User: What surface does this minibinder cover? Its target is the CheY-like receiver domain of a Flavobacteriaceae response regulator.

Target: MKTINAICLIDDDPITIFSVKKLIEVTKITQQVISFNNGIEALDYYKNTSTELFPTLILLDLNMPIIDGWEFIDAFSKLEISKKTFIYILTSSINPEDIKKVDEYDKKHPFSIKHLIKPVTKEKLNELAISICN

Starting binder: NEEEEILEELEREKKEIEKQLALVEEAARKGEISPERLRQIIVLFRDIKEAYEELDNEEYNREVAKFLQLFEKKLEEILREMQ

In silico complex, binder last:
Amino acid sequence: MKTINAICLIDDDPITIFSVKKLIEVTKITQQVISFNNGIEALDYYKNTSTELFPTLILLDLNMPIIDGWEFIDAFSKLEISKKTFIYILTSSINPEDIKKVDEYDKKHPFSIKHLIKPVTKEKLNELAISICN
Amino acid sequence: NEEEEILEELEREKKEIEKQLALVEEAARKGEISPERLRQIIVLFRDIKEAYEELDNEEYNREVAKFLQLFEKKLEEILREMQ
Repeated sequence: MKTINAICLIDDDPITIFSVKKLIEVTKITQQVISFNNGIEALDYYKNTSTELFPTLILLDLNMPIIDGWEFIDAFSKLEISKKTFIYILTSSINPEDIKKVDEYDKKHPFSIKHLIKPVTKEKLNELAISICN
Repeated sequence: NEEEEILEELEREKKEIEKQLALVEEAARKGEISPERLRQIIVLFRDIKEAYEELDNEEYNREVAKFLQLFEKKLEEILREMQ
């Protein structure tokens, strides 16, 4: 089964970081998980890492300190990364305005932007991996 | 040696799981966690346990799953007391 090269998890909630990171590790959908407590550290990672090591998948929370998830996406798009990248925004509930904005962002950027409703589960991760690797 | 490295990793894993339980217990004691949020946390940890149970039947994976089962029971007790 094809796997994701690396997953970048961006969330300031320590329970979410621990649990999602553990689920990703034990489901074996990737060889590497890299986590950040804010978007600035994640952007710095992409700026200072070679292209072949760029995580293909970003799991991104919206409500973060320093810059929020939307600001992260705007800054990330300015890096002009050529490697295909999938961003899944983690939402706690169906908010029509957030869902509409996800759709708008997906249309205007060359990388894929989707949403994933919390809690992040083993089943959701497996479905996501199948969608990305196929 | 390899056996010592596995035991050290298992102990580290248990310690990390205990840290998460302590965060939840403190939040519950302070009234800072809702029953709905606690249900979400229970789902997350149950999924982690089940993922370990589906891995190779190695001692490490079984021990982590057993420990997570105890954690799940403690979380369920906390939730029941909130209702």

Reply: It covers the target helix running from Pro14 to Val26, the neighbouring Asp13, and the stretch from Pro119 to Lys122. The patch mixes hydrophobic and charged side chains, and the binder lays two helices against it. All structures and binding effects here are computed from modelled interfaces, not measured.

User: Would you expect Arg37Ile to help this binder engage the target?

Reply: No, it is predicted to hinder engagement severely. Arg37, on the binder's second helix, forms a salt bridge with the target's Asp13. Isoleucine has no charge to offer, and the mutant cannot be placed on the target with confidence, which suggests that this pairing helps anchor the complex.

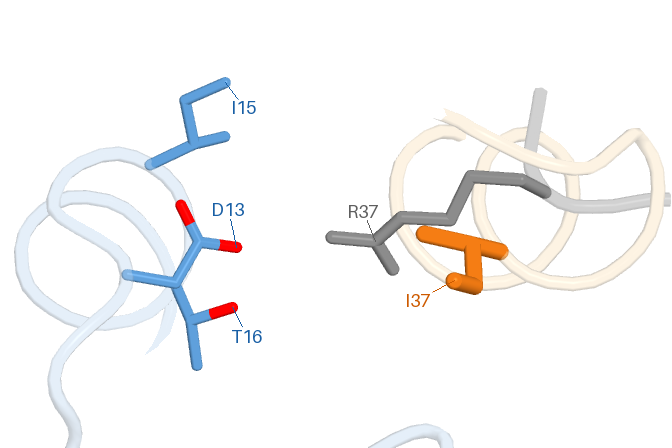
Arg37Ile near Asp13, Ile15 and Thr16, with the old side chain gray, the new one orange and target residues blue. Each close-up shows one of several predicted models, with close polar atoms joined by dashes; the description keeps to bonds found in a majority of the models.

User: Tell me if Leu44Lys compromises binding.

Reply: Yes, predicted binding is compromised. Leu44, midway along the second helix, rests against the target's Ser19 and Pro119. With lysine, no reliable arrangement emerges. A likely reason is the cost of burying a charge among uncharged neighbours.

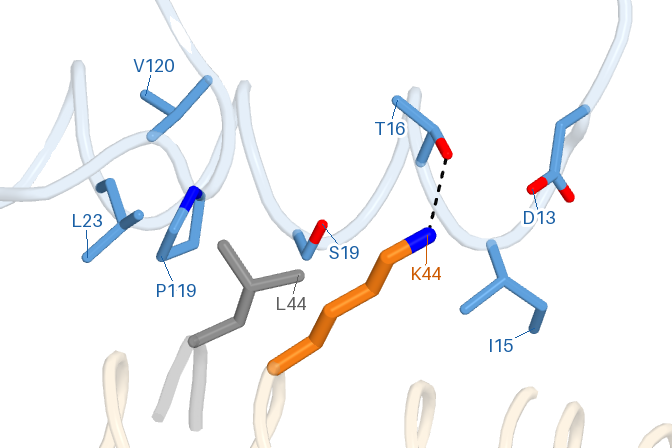
Leu44Lys with the surrounding target residues, including Ser19, Leu23, Pro119 and Val120.

User: Does Ala51Gly favour binding or disfavour it?

Reply: The predictions favour it strongly, and this mutant becomes the working design. Ala51, further along the second helix, sits against the target's Val26, whereas glycine only grazes Val26 and Lys122. The salt bridge to the target's Lys122 passes from binder Glu54 to Asp47, and binder Glu13 and Tyr52 lose their packing against the target's Lys22. Glycine usually destabilises a helix, but removing the methyl group may let this one settle more comfortably. The contacts alone do not explain so large a gain.

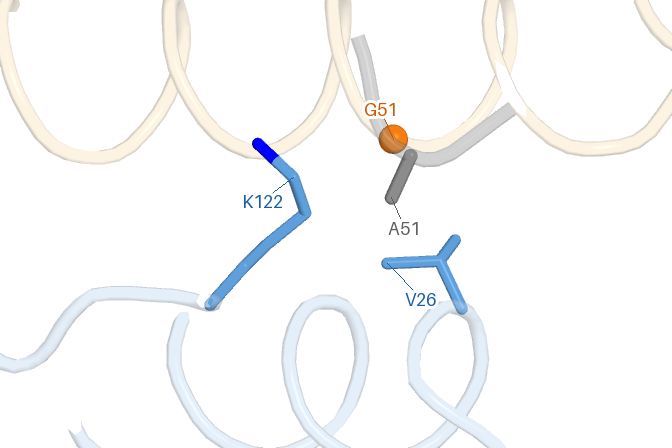
Ala51Gly beside the target's Val26 and Lys122.

User: Does Leu55Phe sacrifice binding strength?

Reply: Yes, a great deal of predicted strength is lost. Leu55, in the loop after the second helix, leans on the target's Val26, while phenylalanine lies against Lys28 instead. Contacts appear elsewhere, including binder Leu44 with the target's Val120, but do not compensate. The ring may be too bulky for the place leucine occupies.

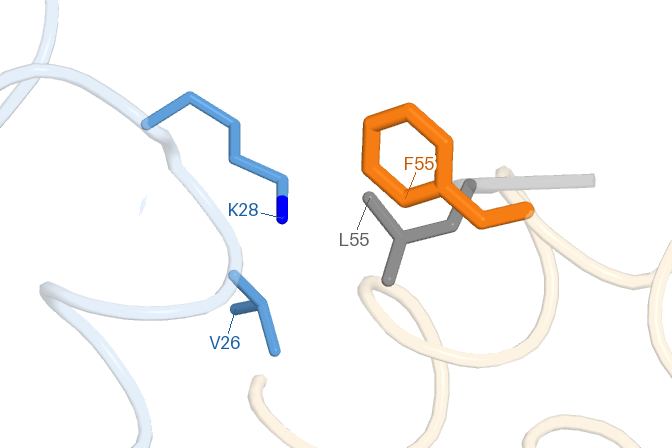
Leu55Phe with the target's Val26 and Lys28.

User: Tag the Ile41Val mutant with one of: better, worse, tie.

Reply: A predicted tie, so the working design keeps isoleucine. Either side chain reaches from the second helix to the target's Ile15. Valine is a carbon smaller but still branched and hydrophobic, which appears to be enough.

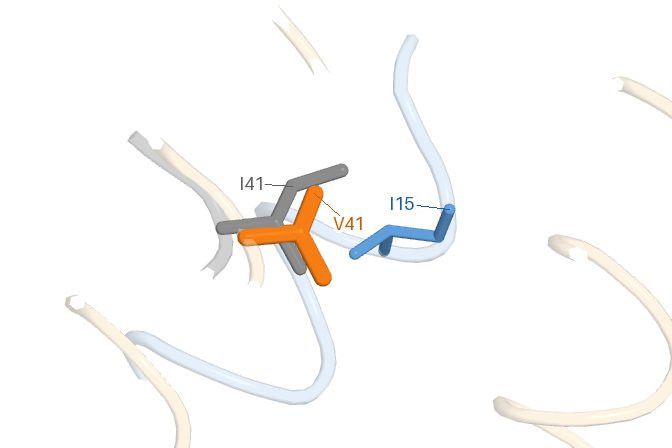
Ile41Val next to the target's Ile15.

User: Would you expect Glu13Lys to help engagement?

Reply: No, the prediction is that it hinders engagement badly. Glu13, on the binder's first helix, makes a salt bridge with the target's Lys22. Reversing the charge leaves the binder's position uncertain, probably because attraction turns into repulsion between lysines.

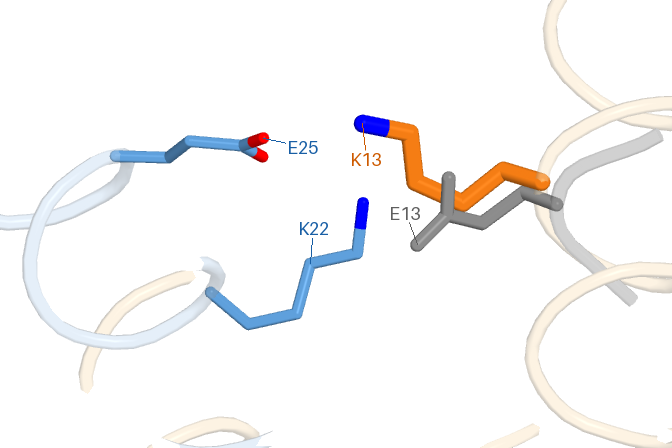
Glu13Lys near the target's Lys22 and Glu25.

User: Tell me if Glu54Trp compromises binding.

Reply: Yes, modelled binding is heavily compromised. In the working design, Glu54 at the end of the second helix only brushes the target's Lys122, and tryptophan finds no lasting partner. So faint a contact hardly explains the drop. Perhaps the negative charge helps at a distance, or the large ring is awkward here.

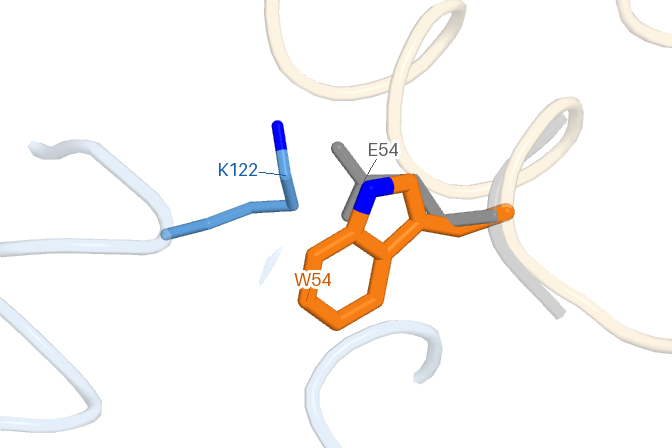
Glu54Trp beside the target's Lys122.

User: Does Arg37Leu favour binding or disfavour it?

Reply: It is predicted to disfavour it strongly. In the working design, Arg37 hydrogen-bonds to the target's Thr16 as well as pairing with Asp13. Leucine keeps no consistent hold on the target, although binder Glu13 gains packing with Lys22 and binder Val24 with Ile15. As with isoleucine, a hydrocarbon seems a poor match for these polar partners.

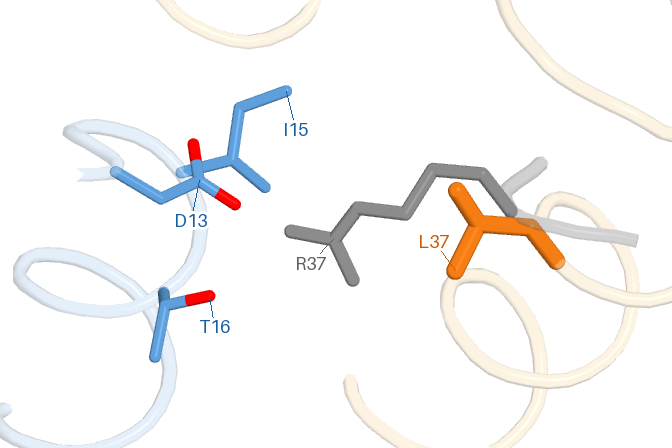
Arg37Leu with the target's Asp13, Ile15 and Thr16.

User: Does Glu16Phe sacrifice binding strength?

Reply: No, predicted strength is about the same, and the working design keeps glutamate. Glu16, on the first helix, lies against the target's Phe18, whereas phenylalanine meets Pro14. Binder Gln20 moves from Phe18 to Pro14 and Ile15, and binder Phe45 gains Ile15. Meanwhile binder Leu23 leaves Ile15, and binder Asp47 leaves the target's Leu23. The gains and losses appear to cancel.

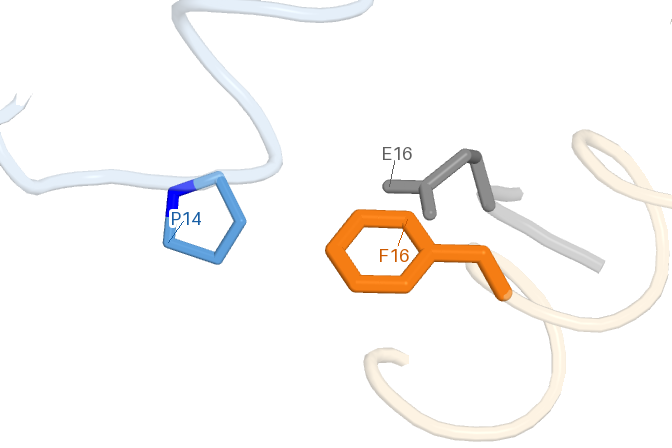
Glu16Phe near the target's Pro14, with the old binder laid onto the new pose.

User: Is Arg37Ser better, worse or a tie?

Reply: Worse, by prediction. Serine makes no stable target contact, so the links to Asp13 and Thr16 disappear, though binder Val24 again picks up Ile15. Serine is polar, but short and neutral. Taken with isoleucine and leucine, this suggests that the site needs arginine's reach and positive charge.

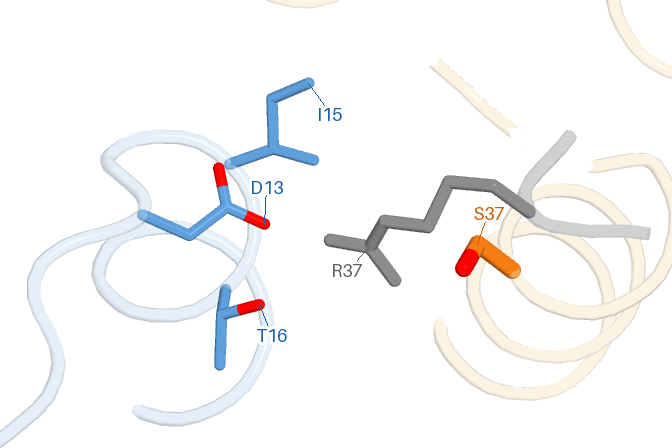
Arg37Ser with the target's Asp13, Ile15 and Thr16.

User: Would you expect Ile41Lys to help engagement?

Reply: No, computed engagement is far weaker. Lysine trades the hydrophobic contact with the target's Ile15 for a salt bridge with Asp13. The surroundings rearrange too: binder Gln20 and Phe45 lose the target's Phe18, and binder Leu23 loses Ile15, while the first helix finds other contacts. Since valine is tolerated here, nonpolar cover for Ile15 seems worth more than another charge directed at Asp13.

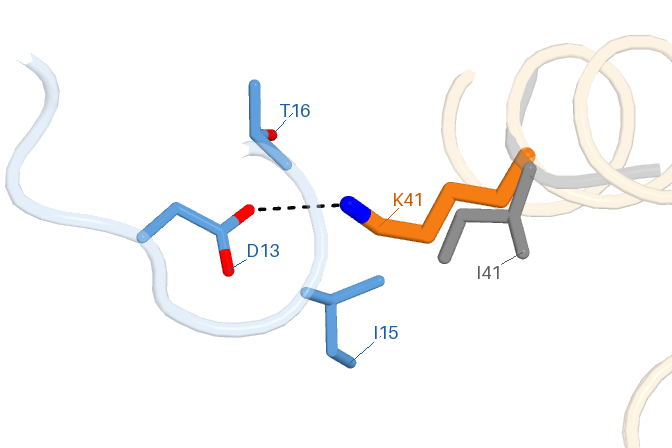
Ile41Lys among the target's Asp13, Ile15 and Thr16.

User: Tell me if Tyr52Asn compromises binding.

Reply: Yes, predicted binding suffers greatly. Tyr52, late in the second helix, covers the target's Val26, and with asparagine the modelled complex becomes unreliable. A small polar amide probably cannot replace the ring's broad surface against valine.

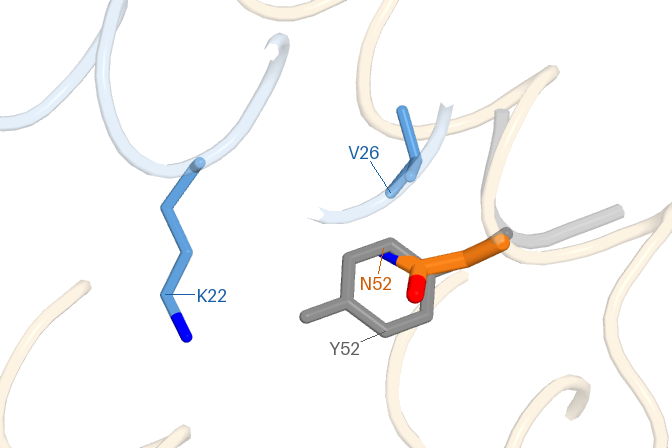
Tyr52Asn near the target's Lys22 and Val26.

User: Does Asp47His favour binding or disfavour it?

Reply: The predictions disfavour it. From the second helix, Asp47 nestles against the target's Leu23, Thr121 and Lys122, holding Lys122 through a salt bridge and hydrogen bonds involving backbone atoms. Histidine retains only the Thr121 contact, and binder Glu54 takes over the salt bridge. The lost bonds could be responsible, or the larger ring may fit poorly.

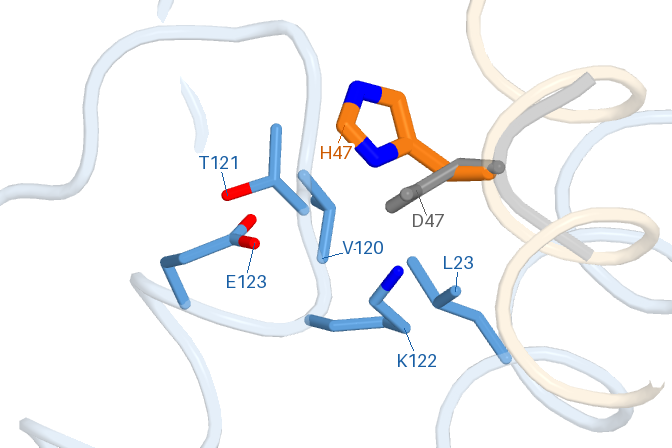
Asp47His with the target's Leu23 and the stretch from Val120 to Glu123.

User: Does Leu44Tyr sacrifice binding strength?

Reply: No, predicted strength improves, and the substitution joins Gly51 in the working design. Before this change, Leu44 touches only the target's Ser19. Tyrosine spreads across Ser19, Val20, Leu23, Pro119 and Val120, and hydrogen-bonds to the Val120 backbone. It appears to fill a largely hydrophobic hollow while satisfying a polar group, without the buried charge that lysine would bring.

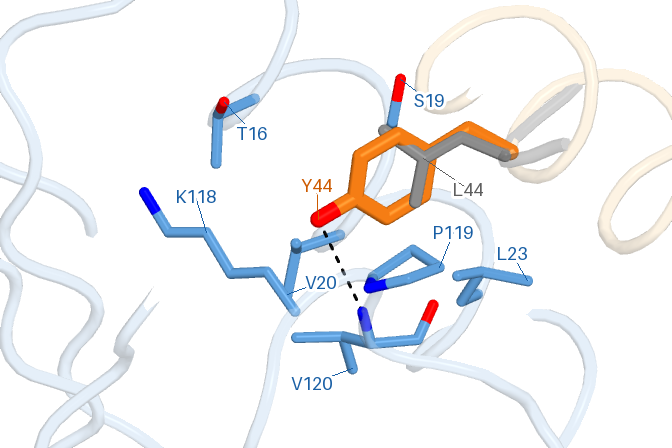
Leu44Tyr among target residues including Ser19, Val20, Leu23, Pro119 and Val120.

User: How would you tag Asp47Gly: better, worse or tie?

Reply: A tie in the predictions, so aspartate stays. Glycine gives up the salt bridge and hydrogen bonds to the target's Lys122 and merely skims Leu23 and Lys122. Those bonds therefore seem dispensable, at least with Tyr44 present. Histidine's problem may be bulk, but that mutant has Leu44, so the comparison is imperfect.

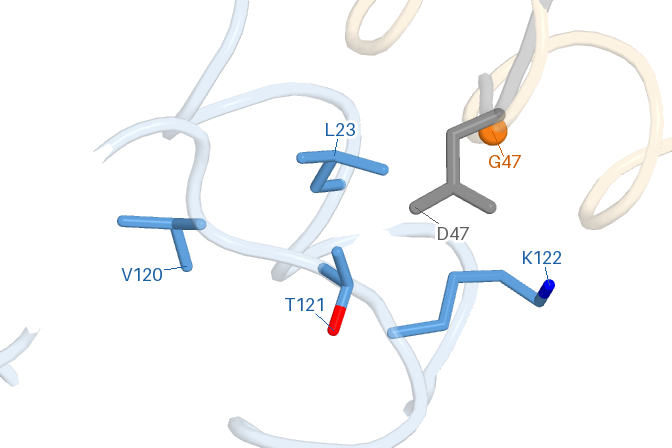
Asp47Gly with the target's Leu23, Val120, Thr121 and Lys122.

User: Would you expect Gln40Glu to help engagement?

Reply: No, predicted engagement is essentially unaffected, and glutamine is retained. Both side chains reach from the second helix to rest on the target's Pro119. They are similar in shape, and the added charge makes no new salt bridge.

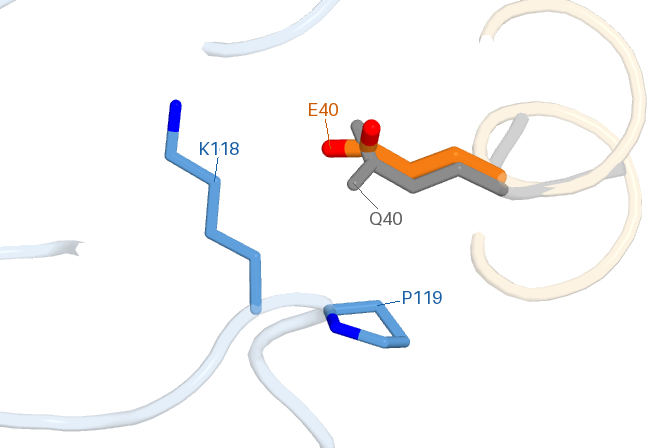
Gln40Glu near the target's Lys118 and Pro119.

User: Which design comes out best overall?

Reply: The one carrying Ala51Gly and Leu44Tyr. It is predicted to bind far better than the starting binder, with a confidently modelled interface.

Final binder: NEEEEILEELEREKKEIEKQLALVEEAARKGEISPERLRQIIVYFRDIKEGYEELDNEEYNREVAKFLQLFEKKLEEILREMQ

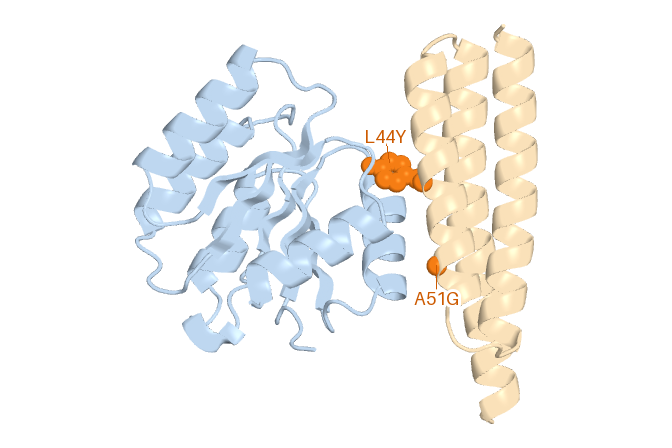
The final complex, with the target pale blue, the binder pale orange and the Leu44Tyr and Ala51Gly sites marked by orange spheres.

User: What does this target want from a binder?

Reply: The predictions favour a hydrophobic centre flanked by matched charges. At the centre, they favour tyrosine at binder position 44, reaching between the target's helix and its Pro119–Val120 loop, and isoleucine or valine at 41 against Ile15. Around the target's Val26, they prefer glycine at 51, tyrosine at 52 and leucine at 55. On the flanks, they favour binder Arg37 for the target's Asp13 and Thr16, and binder Glu13 for Lys22.

Binder positions 16 and 40 tolerate the substitutions tried, and 47 accepts glycine alongside Tyr44. The predictions argue against lysine at 13, 41 or 44, short or hydrophobic replacements for Arg37, asparagine at 52, and the bulkier rings tried at 47, 54 and 55.